Substitutions in a nanobody directed at a Paenibacillus XRE family regulator

A leucine projects from a helix of the target, an XRE family transcriptional regulator from Paenibacillus, into the side chains of the nanobody examined here. Other nonpolar residues surround it, bordered by arginine, glutamate and serine. All structures and binding outcomes below are computational predictions, and none comes from an assay.

Target sequence: MNKVNKYRFYESIGLRELRRSRGLSVEAAALLIGIKEDQLCRYEENPSDTPVSLALRIASVLNCDYDLITFAEK

Starting nanobody sequence: QVQLQESGGGLVQAGGSLRLSCAGSGRTSSIEVMAWFRQAPGKEREFVSSIKWDSGRTVYRDSVKGRFTIARDNAANAVYLQMNSLKPEDTAVYYCAAWLPGEPPAYWGQGTQVTVSS

Computed backbone of the complex, before any changes:
């Protein structure tokens, strides 16, 4: 078992929940991320589909460590 | 690299106005979008407004629509936030941010304090 930073699994937050907590509409978030609104909606519904480079941009926009955001399973 | 410098913060009474400025230097011709965020003590940093650099398209958080206006000045490599009808809940440190195409991290300024007294 790899013990590197296992605390990250207990602190994750959903992508949609995080976006709303930052006061961002889908429109505002999509504009900052540089994607279309329907793309963002699809990623919020299926976070595991999010490409890594885009996930990093999303974490930056939402001002949250990438490791604290749930991009794996919904 | 992009360097961002905020200015224009201060103390103002409720109902008053302030104009924040964010001057950019460095690779500013590559900026894709600039935004204002704010953070009150004990709270998470939250979105205020953004402007797409090439189109001028703007977006605002709902609670500031009609009171705040974001504008850009391409010649000065700057973005402004005109804040009218200020309320005590607008009290926060205001941060300017910029994103470049294909670069996930934002460039952030140091922040400027806005304090709205009742």
């Amino acid at each position: 078992m790899n013990k590197v930073n296992k605390y990250r699994f207990y602190e994750s937050i959903g992508l949609r929940e995080l976006r709303r907590s930052r006061g961002l509409s889908v429109e505002a978030a999509a504009l900052l991320i540089g994607i279309k609104e329907d793309q963002l909606c699809r990623y919020e519904e299926n976070p595991s589909d999010t490409p890594v480079s885009l996930a990093l941009r999303i974490a930056s926009v939402l001002n949250c460590d990438y490791d604290l955001i749930t991009f794996a399973e919904k | 690299q992009v360097q961002l410098q905020e200015s224009g913060g201060g103390l103002v009474q409720a109902g008053g106005s302030l104009r924040l400025s964010c001057a950019g230097s460095g690779r500013t011709s590559s900026i894709e979008v600039m935004a204002w965020f704010r953070q009150a003590p004990g709270k998470e940093r939250e979105f205020v407004s953004s402007i797409k650099w090439d189109s001028g398209r703007t977006v605002y958080r709902d609670s500031v629509k009609g009171r705040f206006t974001i504008a850009r000045d391409n010649a000065a490599n700057a973005v402004y936030l005109q804040m009218n009808s200020l309320k005590p809940e607008d009290t926060a440190v205001y941060y300017c941010a910029a994103w470049l195409p294909g670069e996930p991290p934002a460039y952030w300024g140091q922040g400027t304090q806005v304090t709205v007294s009742s």

Numbering is sequential along each chain and follows no antibody scheme. The leucine is target Leu32, initially met by binder Val33 in CDR1, Ser50 in CDR2, Trp99 in CDR3 and framework residues Phe37 and Phe47. Elsewhere, CDR2 covers target Glu27, Ala28 and Leu31, while CDR3 lies along the helix bearing target Leu56, Arg57, Ser60 and Val61. Both chains start with an arginine at position 57. Each mutant is built on and compared with the incumbent, the best design so far.

The modeled complex suggests that K52Y/L100E greatly loosens binding relative to the starting design. Binder Lys52 in CDR2 originally rests against target Leu31, and binder Leu100 in CDR3 makes a backbone hydrogen bond to target Arg57. The mutant cannot be placed reliably, and the effect of the bulkier ring cannot be separated from that of the new negative charge.

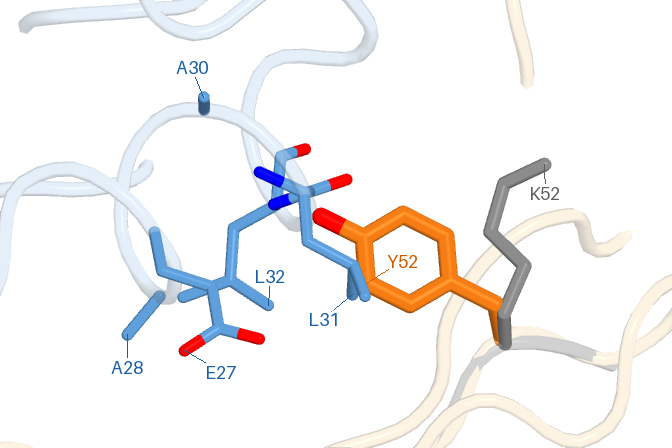
K52Y overlaid on the earlier pose near target Leu31 and Leu32, with the old side chain gray, the new one orange and target residues blue. Throughout, dashed lines are the polar contacts of just the one model drawn; a bond that most other predictions lack is treated as absent in the text.

According to the structural model, V59L decreases binding. Binder Val59 in CDR2 sits against target Glu27 and Ala28, whereas the leucine mutant has no dependable pose. Both side chains are nonpolar, so shape is the likely issue: leucine branches farther from the backbone and may fit this helix surface less well.

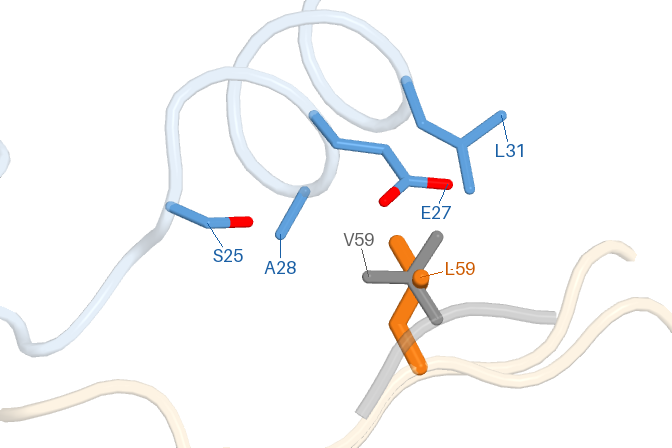
V59L beside target Glu27, Ala28 and Leu31.

After G102E/P104E, the binder is predicted to hold the target far more loosely than the incumbent does. In CDR3, Gly102 only grazes target Arg57, but Pro104 lies against target Leu56 and Arg57 and makes a backbone hydrogen bond to Ser60. Glutamates might seem suited to a nearby arginine, yet no convincing complex emerges. Lost nonpolar contact or an altered loop shape could be responsible.

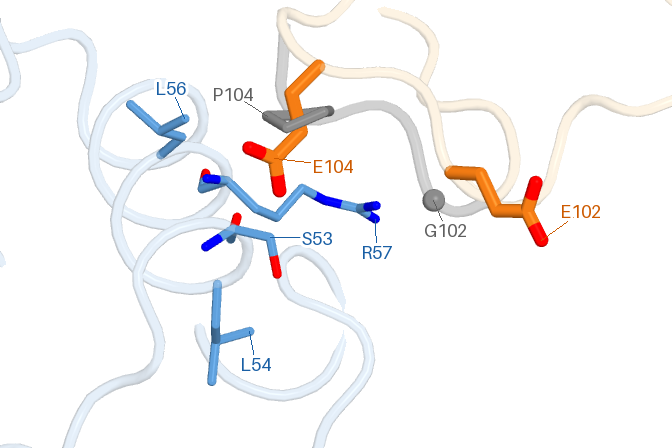
G102E/P104E superimposed on the earlier pose, with target Leu56 and Arg57.

The modeled complex suggests that W99E/A106I weakens binding sharply. Binder Trp99 spans target Leu32, Arg57 and Val61 and hydrogen bonds to Ser60, with which binder Ala106 also makes a backbone hydrogen bond. The mutant's placement is uncertain. Exchanging a broad indole for a carboxylate beside nonpolar residues is a plausible cause, although A106I may contribute.

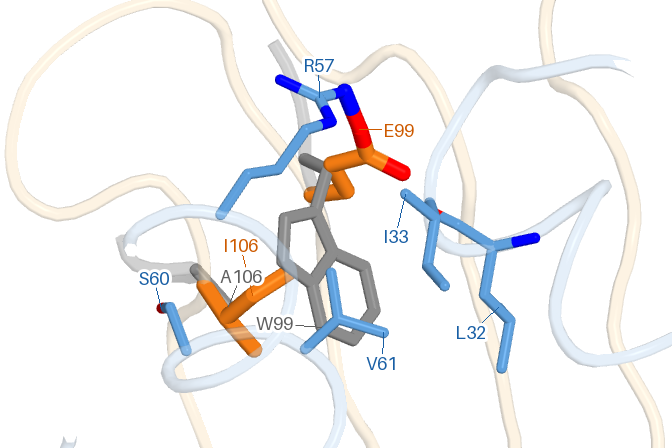
W99E/A106I among target Leu32, Arg57, Ser60 and Val61.

According to the structural model, P104L decreases binding. Leucine keeps the nonpolar character that binder Pro104 presents to target Leu56 and Arg57, but the mutant finds no well-defined position. Hydrophobicity alone therefore seems insufficient here, and the shape or rigidity of the proline ring may matter.

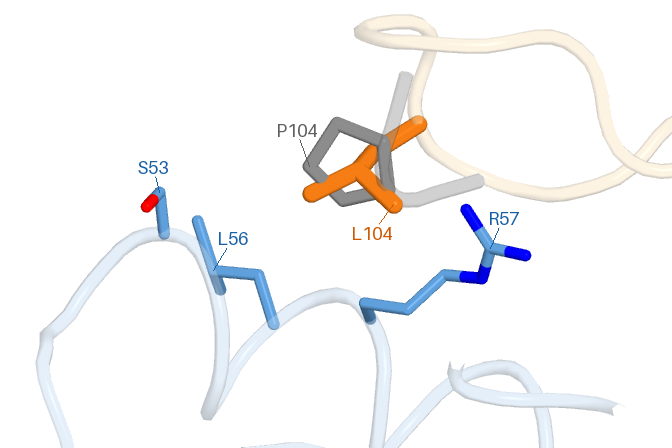
P104L laid onto the earlier pose near target Ser53, Leu56 and Arg57.

After R57L/L100A, the binder is expected to grip the target more loosely than the incumbent does. Binder Arg57 in CDR2 forms salt bridges with target Glu27 and Glu37 and leans on Leu31. Leucine cannot provide that polar pairing, while alanine at binder position 100 could in principle keep the backbone bond to target Arg57. Without a trustworthy pose, neither substitution can be singled out.

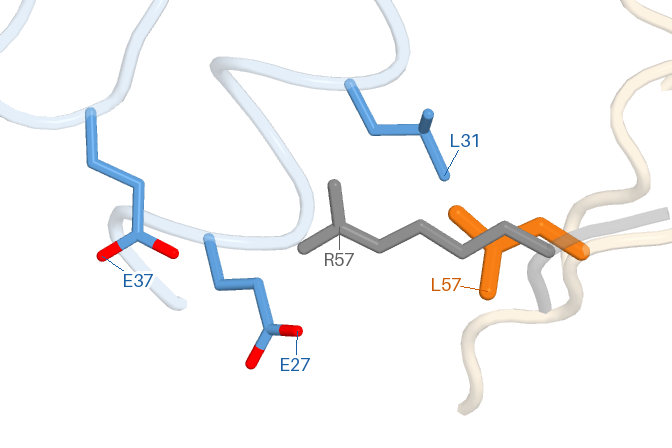
Binder substitution R57L with target Glu27, Leu31 and Glu37.

The modeled complex suggests that V33T/S50K loosens binding considerably. Binder Val33 touches target Leu31 and Leu32, and binder Ser50 also meets Leu32. No reliable arrangement is found for the mutant. The pair brings a hydroxyl and a positive charge to a leucine patch, where shedding their bound water would probably go uncompensated.

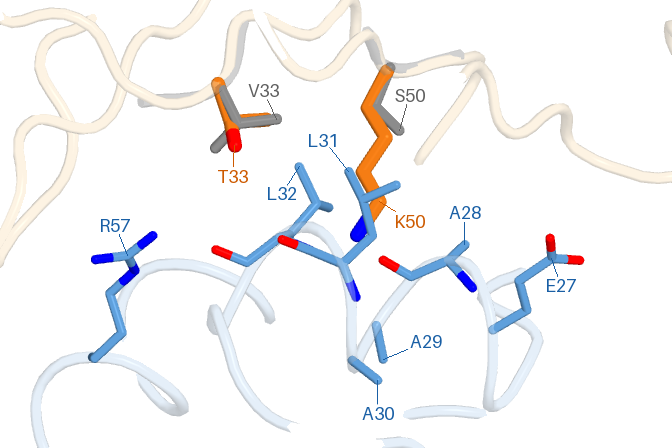
V33T/S50K overlaid on the earlier pose, facing target Ala28, Leu31 and Leu32.

According to the structural model, R57L/P104L reduces binding. It removes both the binder arginine that pairs with target Glu27 and Glu37 and the proline beside target Leu56, leaving the complex poorly defined. Since P104L is already unfavorable alone, this mutant says little about R57L itself.

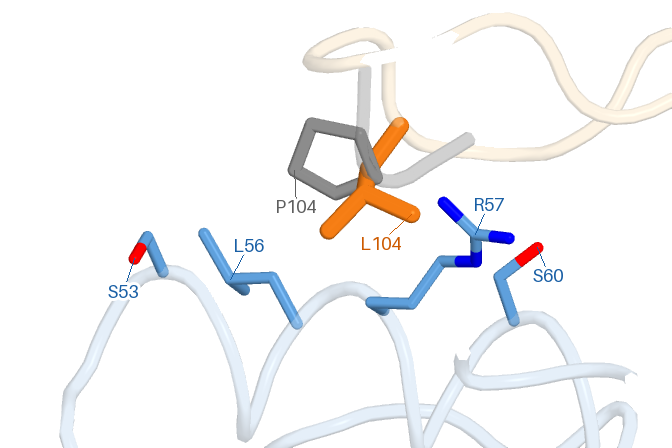
P104L superimposed on the earlier pose beside target Leu56, Arg57 and Ser60.

After S50M, the binder is predicted to hold the target more tightly than the incumbent does. Binder Ser50 reaches only target Leu32, whereas Met50 lies against both Leu31 and Leu32. A longer, flexible, nonpolar side chain appears to suit these leucines well enough to offset losses nearby: binder Phe37 leaves target Leu32, binder Lys52 leaves target Leu31, and binder Arg57 gives up its salt bridge to target Glu37. S50M is carried forward.

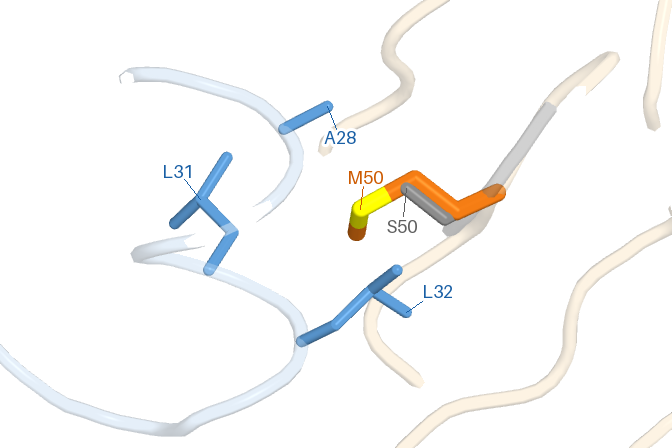
S50M next to target Ala28, Leu31 and Leu32.

The modeled complex suggests that V33P/R57Y tightens binding further. Binder Pro33 keeps the contact valine makes with target Leu32. Binder Tyr57 replaces the salt bridge to target Glu27 with a hydrogen bond and rests against Glu27 and Leu31, so its hydroxyl and ring may suit this boundary between polar and nonpolar surface. Binder Phe37 regains target Leu32, and binder Glu103 gains a backbone hydrogen bond to target Arg57. Meanwhile, binder Glu32 loses its salt bridge to that arginine, and binder Ala106 its backbone bond to target Ser60. Both substitutions are retained, with their separate contributions unresolved.

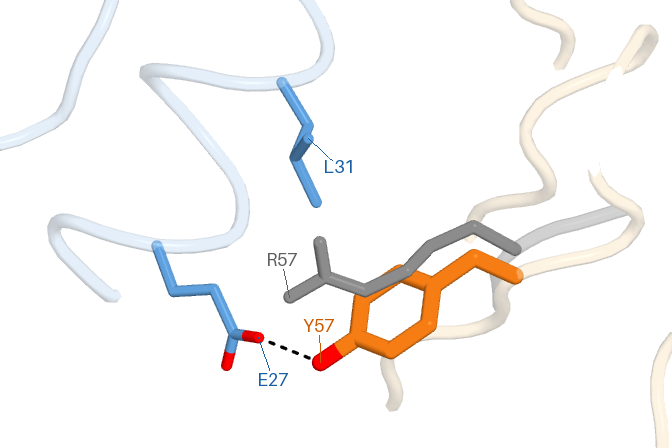
Binder substitution R57Y alongside target Glu27 and Leu31.

According to the structural model, L100F/P104Y increases binding. Binder Phe100 preserves the backbone hydrogen bond to target Arg57, and binder Tyr104, like proline, contacts target Leu56 and Arg57 with a backbone bond to Ser60. These unchanged contacts do not explain the gain. An aromatic face may cover the helix more fully, but either substitution could be responsible. This mutant becomes the incumbent.

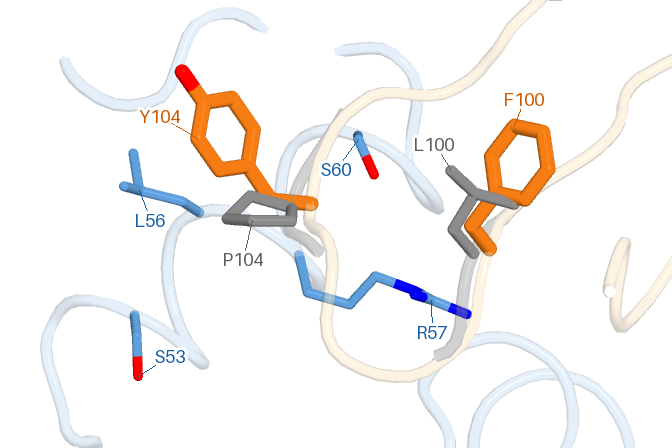
L100F/P104Y with target Leu56, Arg57 and Ser60.

After M50D/E103L, the binder's predicted hold is much looser than the incumbent's. Binder Met50 covers target Leu31 and Leu32, and binder Glu103 makes a backbone bond to target Arg57, but the mutant yields no credible pose. As with the earlier lysine, a charge at position 50 probably conflicts with the leucines, although neither charge is tested alone.

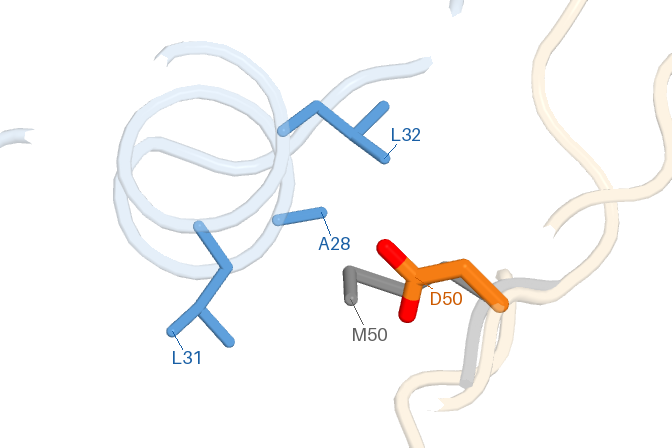
M50D laid onto the earlier pose near target Ala28, Leu31 and Leu32.

The modeled complex suggests that V59R/Y104Q greatly loosens binding. Binder Arg59 keeps valine's contacts with target Glu27 and Ala28, reaches Leu31 and adds a salt bridge to Glu27. Binder Gln104, however, only brushes target Arg57, losing tyrosine's close contact with the helix and the backbone bond to Ser60. Binder Phe37 also parts from target Leu32. A new salt bridge thus need not improve the interface as a whole.

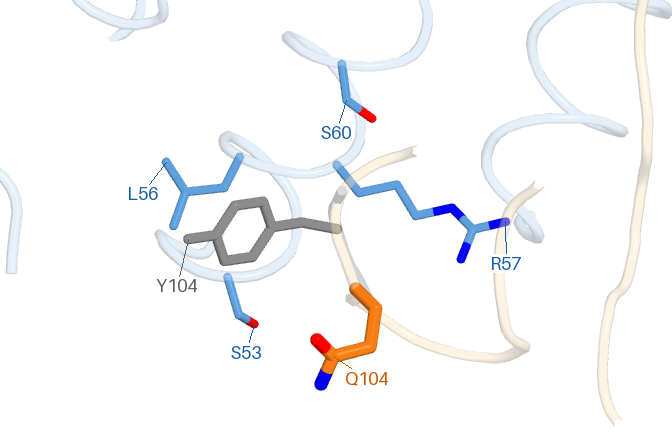
Y104Q beside target Leu56, Arg57 and Ser60.

According to the structural model, A35D decreases binding severely. Binder Ala35 in CDR1 makes only marginal contact with target Leu32, and the aspartate mutant cannot be positioned with confidence. A larger, charged group probably finds neither room nor a polar partner there, which would make even this lightly contacting position restrictive.

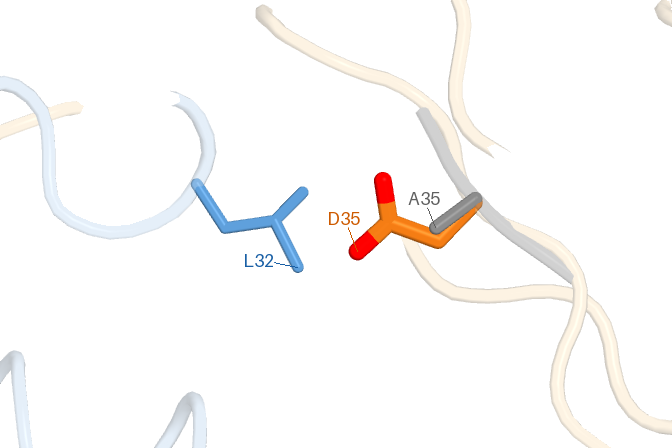
A35D and target Leu32.

After M50V, the binder is expected to hold on more loosely than the incumbent does. Binder Val50 still touches target Leu31 and Leu32, and binder Pro33 and Lys52 gain contact with Leu31. However, binder Phe37 loses target Leu32, and framework Trp108 loses target Asn63. The shorter, branched side chain may shift how the nanobody sits, at the framework's expense.

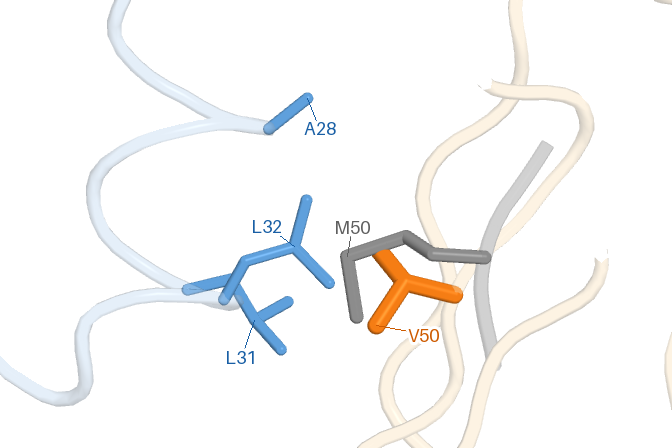
M50V facing target Ala28, Leu31 and Leu32.

The modeled complex suggests that Y104Q alone weakens binding greatly. Binder Gln104 retains the backbone hydrogen bond to target Ser60 but no longer lies against Leu56 and Arg57. This points to the tyrosine ring as an important contact surface. It also means Y104Q could account for the V59R/Y104Q result, leaving the effect of V59R unknown.

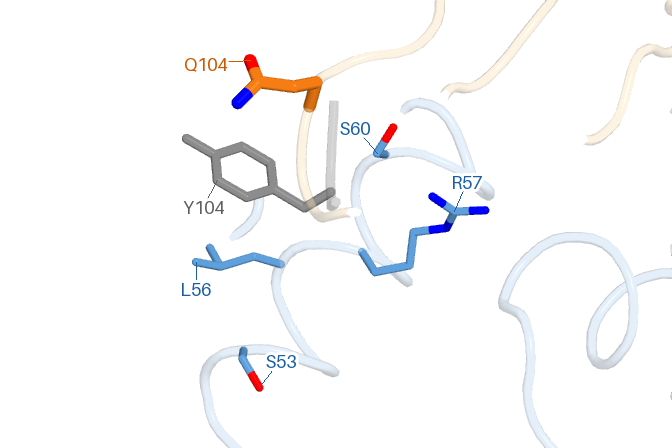
Y104Q with target Ser53, Leu56, Arg57 and Ser60.

According to the structural model, E32L/W99L sharply decreases binding. In the incumbent, binder Glu32 scarcely reaches target Arg57, whereas binder Trp99 engages target Leu32, Arg57, Ser60 and Val61. The mutant has no reliable placement. Loss of tryptophan is the likelier cause, since leucine offers neither its reach nor a side-chain hydrogen bond donor, but W99L is not isolated.

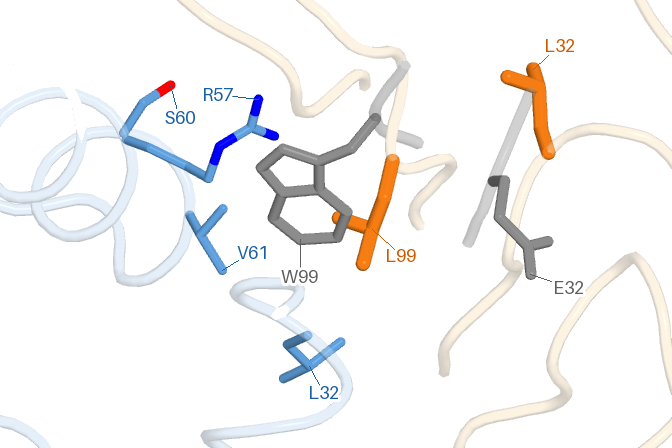
E32L/W99L near target Leu32, Arg57, Ser60 and Val61.

The best design overall is V33P/S50M/R57Y/L100F/P104Y. It is predicted to bind far better than the starting nanobody, and its interface is modeled with moderate confidence.

Final nanobody sequence: QVQLQESGGGLVQAGGSLRLSCAGSGRTSSIEPMAWFRQAPGKEREFVSMIKWDSGYTVYRDSVKGRFTIARDNAANAVYLQMNSLKPEDTAVYYCAAWFPGEYPAYWGQGTQVTVSS

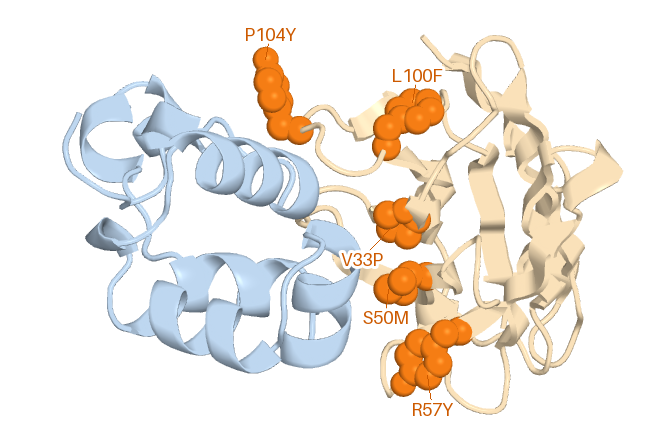
The whole final complex, with the target pale blue, the binder pale orange and side chains that differ from the start shown as orange spheres.

The predictions favor a nonpolar enclosure for target Leu31 and Leu32, supplied by binder Pro33, Phe37, Phe47, Met50 and Trp99. Methionine is preferred to serine or valine at position 50. Beside target Glu27, they favor binder Tyr57, introduced together with Pro33, and valine over leucine at binder position 59. Target Arg22 forms a salt bridge with binder Glu44 and a backbone hydrogen bond with binder Phe47, contacts that no substitution tests.

Along the helix from target Leu56 to Val61, the predictions favor large aromatic side chains in CDR3. Binder Trp99 bridges to the leucine patch, and binder Tyr104 covers target Leu56 and Arg57, while binder Phe100, Glu103 and Tyr104 make backbone hydrogen bonds to target Arg57 or Ser60. The changes to avoid are aspartate at binder position 35 and glutamine or leucine at 104, along with, on the evidence of paired substitutions, a charge at 50, glutamate at 104 or loss of Trp99. Overall, the modeled site appears to reward well-fitted nonpolar and aromatic surface more than added charge.